# Fitting a helical minibinder to a Comamonadaceae hydrolase

How can a few helices cover exposed aromatic and aliphatic side chains while accommodating the charged groups around them? That was the problem posed by this site on a Comamonadaceae hydrolase. Every structure and binding outcome described here was computed, not measured.

Target sequence: MLNTDRDSPLLFLDLDDVLCLNRPYGGRHLQLTPRPPDLYQRIWSVPAIEALQQVLREARPQVVLTTSWLSFLDLAAARQLFELTGLAQLSQALHPDGEAPQLRGQTRLEAIDAWLRRHAWTGKYAIIDDLLSGTGLRRSRHEKSGRLVLCEVDVGLSQVHVPQLLKALTS

Starting binder, 76 residues: MSEEERRFRERRKVYSELRKEFMERAKGYSEEEKAEVLLKFFAVVRAFFRKGKPYKLSPEEIYREVKAMAEVAIAE

This is the structural model for those sequences.
């Protein structure tokens, strides 16, 4: 069931260093010979997926992807990837306009603000990104209003972030 | 539409067309085999994106390089 209600909160979601860490497996492992047979299904961090699924279950947000993968991944392809790799709940939570692409020369903040402006969004939301790719987000109005989670590179999302996310998404 | 937005969408169209081409080659495969082709394709594109600076390549250069990489990876 798609959640397209204007009263439902938004979750702006990055992938690299949030859900996908390149540890223990990631894009580097594609160069191994032989490749582990389930490499592609191991690209997601288990703690991150568990935390995300708790947030999706409890807050029922509409998800807007902010990842640099949008340079090669449209929404239809993202749905296929998530469904094939065990993230069907995420696929079902995607907003119909579920992309906030970062154009050349833009910060991540500018990409998110463009989405919010395009939709004239005044509802609840949260942003999950990481300390490296989340350009412009530190010290932004989103951080000051308690709506920002910045994951550490190579650590990613975990249950320690869930209380702040749920607070932002429900208040 | 800004010039950067047009360029972004033009380049993404290349990846989408290649994805569809390889999935069409998998027409008639089992669902598990189609999933494997798709996952291999995405792994190639992700590696390609992280390896270089694709913003420096033309759409035609992206097409040729990614297609060549995907041909090898999917044949394995």
């Amino acid at each position: 069931m798609l959640n397209t209600d204007r009263d439902s909160p938004l979750l702006f979601l990055d992938l690299d260093d949030v859900l996908c860490l390149n540890r223990p497996y990631g894009g580097r492992h594609l160069q191994l010979t032989p490749r582990p047979p389930d490499l592609y299904q191991r690209i997601w961090s288990v703690p991150a997926i568990e935390a995300l699924q708790q947030v999706l279950r409890e807050a029922r947000p509409q998800v807007v992807l902010t990842t640099s993968w949008l340079s090669f991944l449209d929404l239809a392809a993202a749905r296929q990837l998530f469904e094939l790799t065990g993230l069907a709940q995420l696929s079902q939570a995607l907003h119909p306009d579920g992309e906030a692409p970062q154009l050349r020369g833009q910060t991540r903040l500018e990409a998110i603000d463009a989405w919010l402006r395009r939709h004239a969004w005044t509802g609840k939301y949260a942003i999950i990104d990481d300390l490296l790719s989340g350009t412009g987000l530190r010290r932004s109005r989103h951080e000051k209003s308690g709506r920002l989670v910045l994951c550490e590179v190579d650590v990613g999302l975990s249950q320690v972030h869930v209380p702040q996310l749920l607070k932002a998404l429900t208040s | 539409m800004s010039e950067e937005e047009r360029r972004f969408r033009e380049r993404r169209k290349v990846y989408s067309e290649l994805r569809k081409e390889f999935m069409e080659r998998a027409k008639g495969y089992s669902e598990e085999e189609k999933a494997e082709v798709l996952l291999k394709f995405f792994a190639v594109v992700r590696a390609f994106f992280r390896k270089g600076k694709p913003y420096k390549l033309s759409p035609e250069e992206i097409y040729r390089e990614v297609k060549a990489m995907a041909e090898v990876a999917i044949a394995e």

In the starting model, the binder's first helix lay along target residues Leu70 to Asp74 and a loop spanning Glu99 to Arg104. Its second helix met the target's Tyr40, Trp69, Phe72, Leu81 and Leu84, and reached Asp16. Each variant was compared with the parent sequence, meaning the best design up to that point.

## 1. V45S

With V45S, the modelled interaction got much stronger. Serine in the second helix still touched the target's Phe72, as valine had, while binder Arg12 gained contact with target Leu73. The smaller side chain may have let the helices settle around the ring, although the contacts alone hardly explain so large a gain. This variant became the parent sequence.

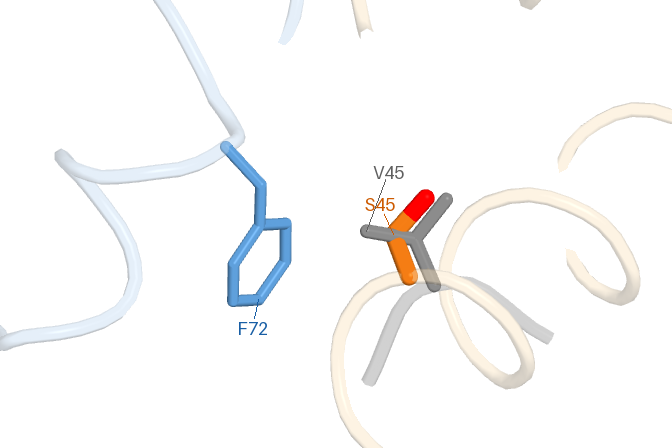
V45S beside target Phe72, with the old side chain gray, the new one orange and target residues blue. Throughout, dashed lines are the polar contacts of just the one model drawn; the text goes by what most predictions agree on, which may be fewer bonds.

## 2. A43G/R46M/F49V/R64E

Predicted binding stayed about level with A43G/R46M/F49V/R64E. Met46 kept arginine's packing against the target's Trp69 and Phe72 but gave up its salt bridge to Asp16. Val49 no longer reached target Ser71, Gly43 only grazed Leu30, and position 64 remained off the interface. The salt bridge appeared dispensable here, unless another mutation compensated. The parent sequence was kept.

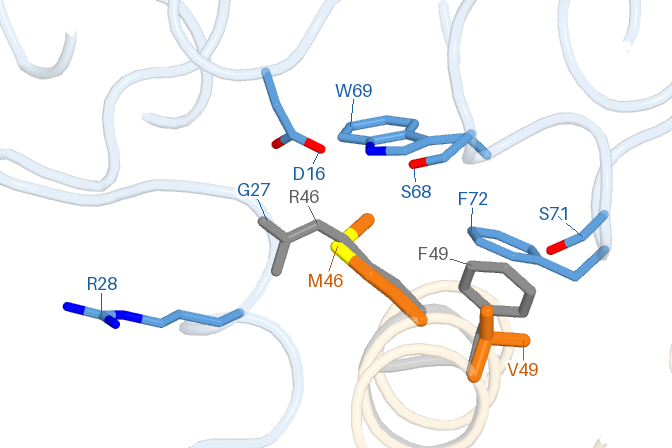
R46M and F49V near target Asp16, Trp69, Ser71 and Phe72.

## 3. R19E/E36D/R46P/A73R

The combination R19E/E36D/R46P/A73R was predicted to impair binding and was dropped. Pro46 retained only the target's Phe72, and proline also tends to disrupt helices. Glu19 lost arginine's hydrogen bond to target Gln80, Asp36 fell short of Tyr40, and the binder's Arg73 brought positive charge near target Arg35. Any of these could have contributed.

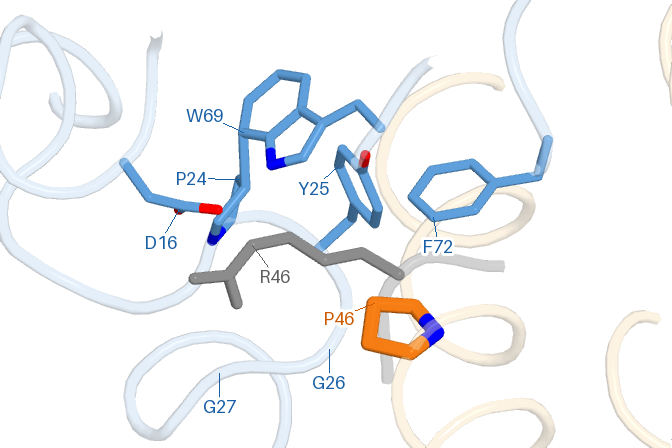
R46P with target Asp16, Trp69 and Phe72.

## 4. R19S/E31T/F42I/R46Q

The modelled interface improved with R19S/E31T/F42I/R46Q. Where phenylalanine had touched the target's Leu73, Ala77 and Leu81, Ile42 contacted Trp69, Phe72, Leu73 and Leu81, suggesting that a compact, branched side chain suited this hydrophobic patch. Gln46 replaced the salt bridge to target Asp16 with a hydrogen bond. Thr31 gained packing on target Leu84, while Ser19 gave up the Gln80 hydrogen bond. No mutation could be credited alone, and all four entered the parent sequence.

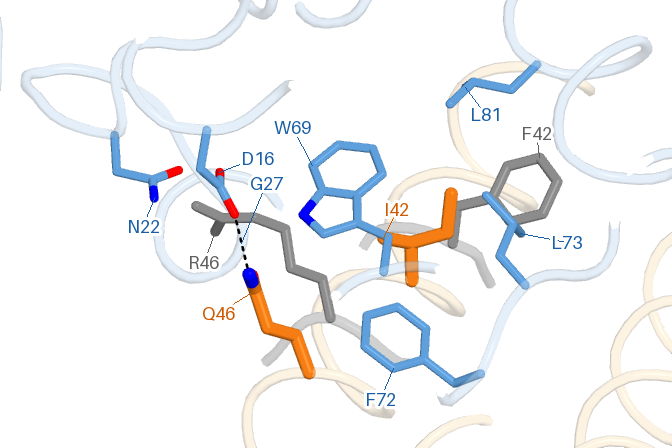
R46Q and F42I among target Asp16, Trp69, Phe72, Leu73 and Leu81.

## 5. R12K

R12K made little difference to predicted binding and was not adopted. Lysine in the first helix preserved the salt bridge to target Glu99 and hydrogen bonding to the Leu70 backbone. It traded arginine's packing on Ser71 and Phe72 for a hydrogen bond to the Leu73 backbone. Either long, positive side chain seemed able to serve.

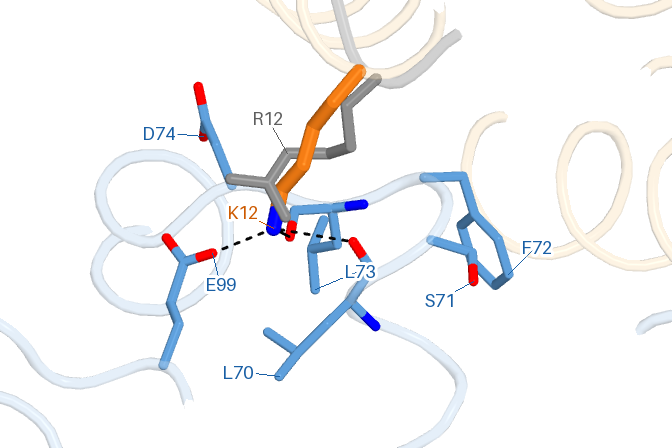
R12K beside target Leu70, Leu73, Asp74 and Glu99.

## 6. F49S

F49S was computed to be roughly neutral. Phenylalanine had rested on the target's Ser71, whereas serine only skimmed Ser71 and Phe72. The ring at this end of the second helix apparently contributed little, and the parent sequence stood.

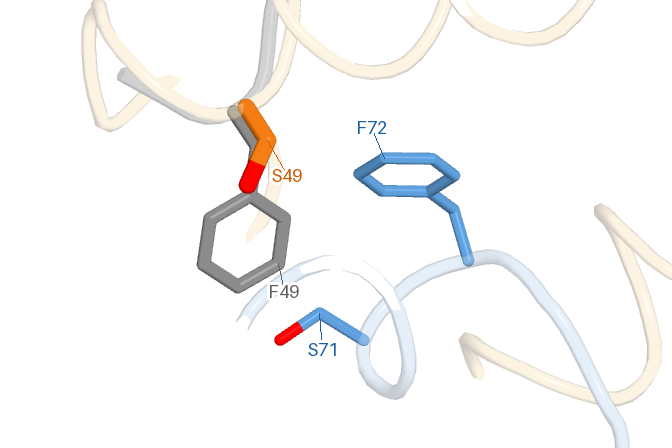
F49S next to target Ser71 and Phe72.

## 7. K13E

The charge reversal K13E left the modelled interaction essentially unchanged and was not retained. Neither side chain made lasting contact with the target. A salt bridge appeared elsewhere, between binder Glu76 and target Arg35, without evident benefit.

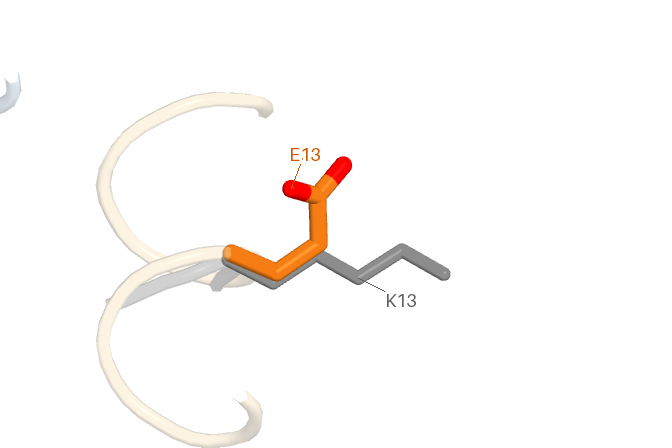
K13E, with no target residue near enough to be drawn.

## 8. F8M

F8M weakened the modelled interaction. In the first helix, phenylalanine had spanned the target's Leu70 and Ser71 on one side and Pro101 and Leu103 on the other. Methionine reached only the latter pair, so a flexible chain was probably a poor substitute for the broad ring. Phe8 stayed.

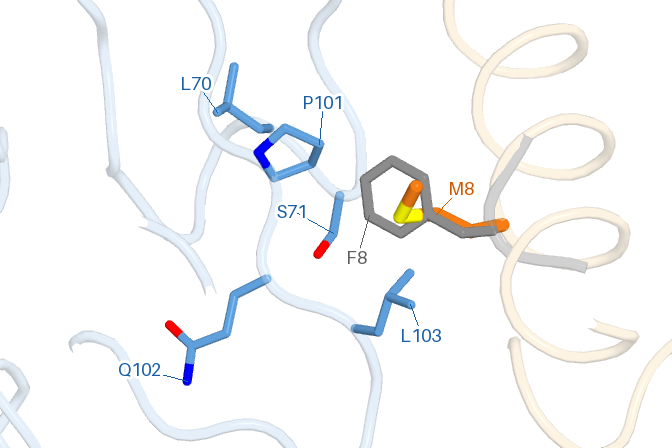
F8M between target Leu70, Ser71, Pro101 and Leu103.

## 9. Y15M/A35N/Q46G/E76I

Y15M/A35N/Q46G/E76I was computed to be strongly unfavorable and was discarded. Gly46 lost the hydrogen bond to target Asp16 and most contact with Phe72, which Met15 still touched. Asn35 put a polar amide against the target's Tyr40 and Leu84, and binder Thr31, Glu32 and Lys34 lost their packing there, possibly through crowding. Position 76 had little contact to lose.

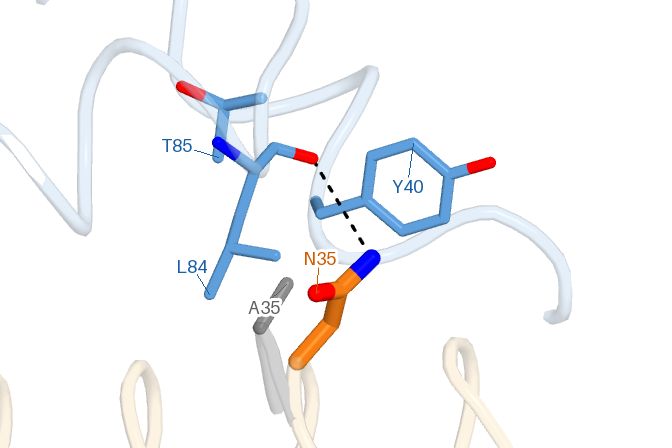
A35N facing target Tyr40, Leu84 and Thr85.

## 10. K40E/I42F/A43G/Y55D

The modelled interface deteriorated with K40E/I42F/A43G/Y55D, so the parent sequence remained. Glu40 and Asp55 formed new salt bridges with the target's Arg35 and Arg104, respectively, and Gly43 stayed marginal. However, the restored Phe42 lacked isoleucine's contacts with target Leu73 and Leu81. This was consistent with a preference for Ile42, though the mutation was not tested alone.

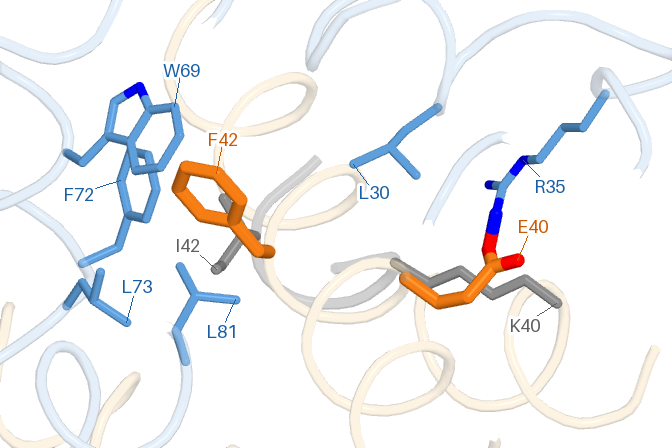
I42F and K40E with target Arg35, Trp69, Phe72, Leu73 and Leu81.

## 11. F8W/L39I/F49Y/Y55F

F8W/L39I/F49Y/Y55F neither helped nor hurt predicted binding appreciably. Trp8 preserved phenylalanine's packing, and both it and Tyr49 hydrogen-bonded to target Ser71. Ile39 lost leucine's contacts with target Leu30 and Leu81, while Phe55 still lay against Arg104. Gains and losses may have cancelled, and none of the mutations was kept.

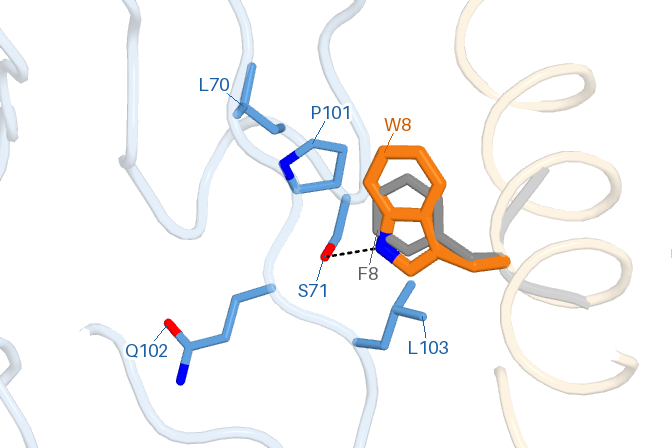
F8W with target Leu70, Ser71, Pro101 and Leu103.

## 12. F49L

After F49L, the modelled interaction was about as strong as before. Leucine contacted the target's Phe72 in place of Ser71, again suggesting a tolerant position. The parent sequence kept Phe49.

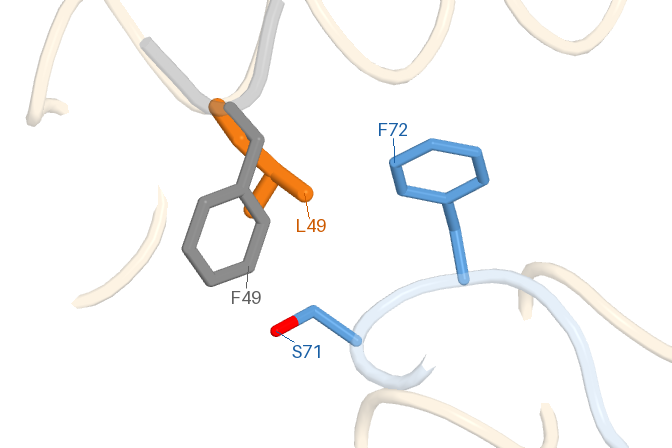
F49L alongside target Ser71 and Phe72.

## 13. K40T

K40T had no clear effect on predicted binding and was set aside. Threonine in the second helix kept lysine's contact with target Arg35, removed a positive charge and added a hydrogen bond. Such a bond may gain little where water competes for the same groups.

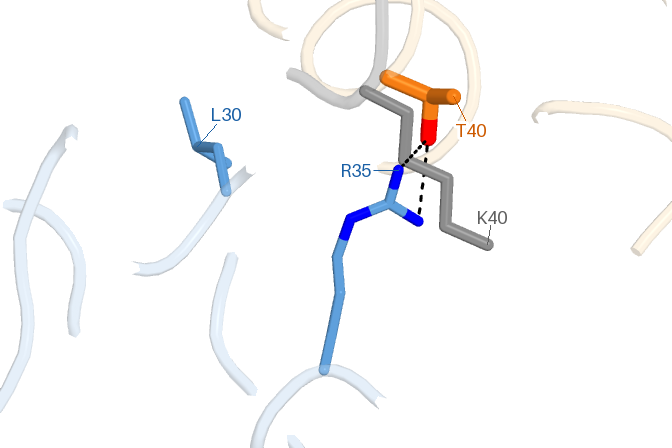
K40T near target Leu30 and Arg35.

## 14. E4M/F8Y/S19N/F41Y

E4M/F8Y/S19N/F41Y was computed to be unfavorable and went no further. Met4 added contact with target Leu103, and Asn19 and Tyr41 made new hydrogen bonds to the target backbone around Phe72. Yet Tyr8, like methionine earlier, lost touch with target Leu70 and Ser71. If that mutation was responsible, an aromatic ring alone did not guarantee a fit.

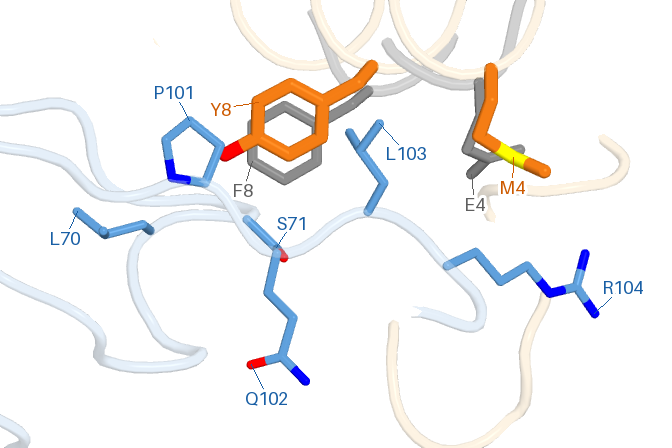
F8Y and E4M near target Leu70, Ser71, Pro101, Leu103 and Arg104.

## 15. E4R/M23S/E32R/F49S

The modelled interaction got far weaker with E4R/M23S/E32R/F49S, which was rejected. Arg4 hydrogen-bonded to the backbone of target Arg104 but placed like charges nearby, and Arg32 lost glutamate's packing on Tyr40. The binder shifted, separating its Phe8 from target Leu70 and its Ile42 from Leu81. Position 23 was peripheral and F49S had been neutral alone, making the new arginines plausible suspects.

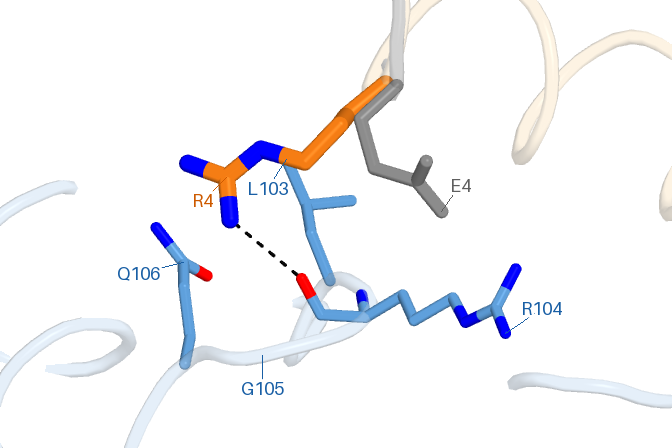
E4R beside target Leu103 and Arg104.

## 16. T31R/K40E/Q46M/R50E

T31R/K40E/Q46M/R50E was predicted to impair binding severely and was not carried forward. The binder could not be placed reliably, so new contacts could not explain the result. Chemically, Arg31 replaced a small residue against target Leu84, Met46 could not reproduce glutamine's hydrogen bond to Asp16, and Glu50 introduced negative charge near that aspartate. Glu40 altered the charge facing target Arg35.

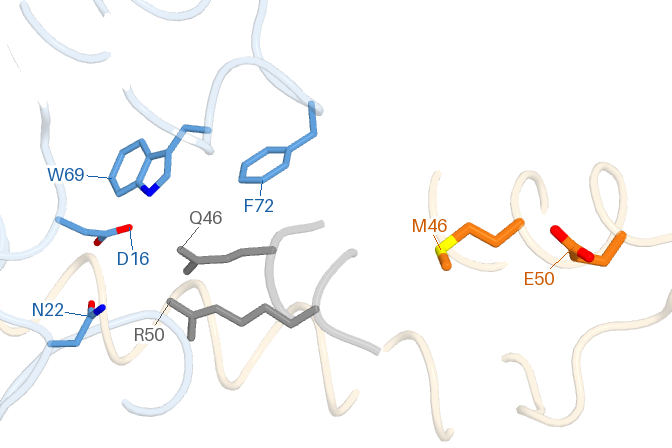
Q46M and R50E near target Asp16, Trp69 and Phe72, with the variant laid onto the parent sequence's pose.

## 17. A73V

With A73V, the modelled interface was largely unaffected. Alanine in the third helix had no persistent target contact, and valine merely brushed the target's Arg35, probably too lightly to matter. The parent sequence was retained.

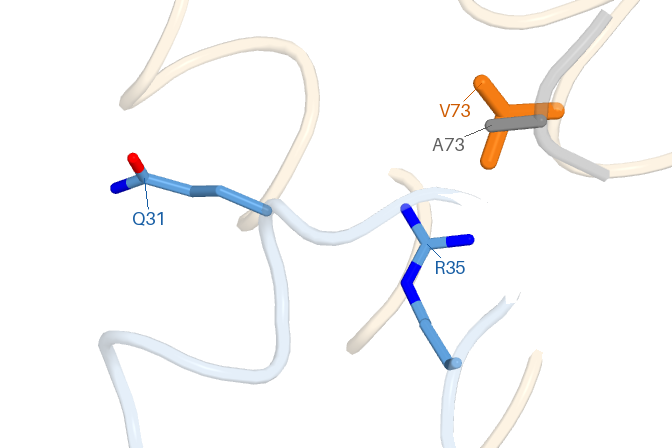
A73V near target Gln31 and Arg35.

## What the predictions favor

The best design was variant 4, carrying R19S/E31T/F42I/V45S/R46Q. Its interface was confidently modelled, and its predicted binding was much stronger than that of the starting design.

Final sequence: MSEEERRFRERRKVYSELSKEFMERAKGYSTEEKAEVLLKFIAVSQAFFRKGKPYKLSPEEIYREVKAMAEVAIAE

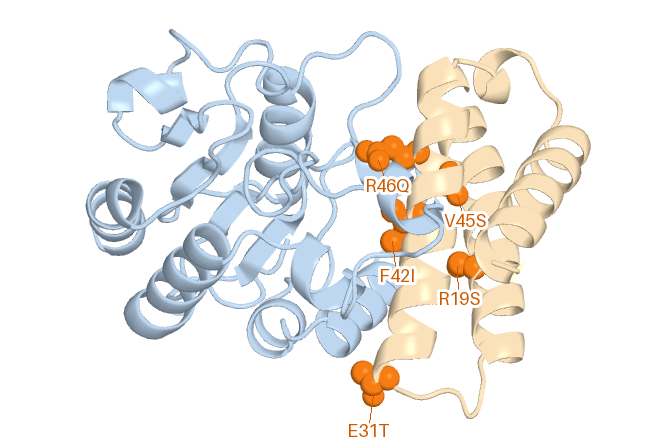
The final complex, with the target pale blue, the binder pale orange and side chains that differ from the start as orange spheres.

The predictions favored a close fit around the target's Phe72. The clearest evidence was for small Ser45 over valine, and for Phe8 over methionine between target Leu70 and Pro101. Tryptophan at position 8 was tolerated in combination. Binder position 12 accepted either arginine or lysine, pairing with target Glu99 and the nearby backbone.

Evidence from combined mutations favored branched Ile42 against target Leu73 and Leu81, a hydrogen-bonding Gln46 toward Asp16, and compact Thr31 by Leu84. Binder Tyr15 and Leu39 supplied further hydrophobic packing, while positions 13, 40, 49 and 73 tolerated the single mutations tried.

The models argued against proline or glycine at binder position 46, tyrosine at 8, asparagine at 35 and added arginines near the target's own, although each was tested only alongside other mutations. Extra hydrogen bonds and salt bridges did not rescue predicted binding in variants that also lost hydrophobic packing.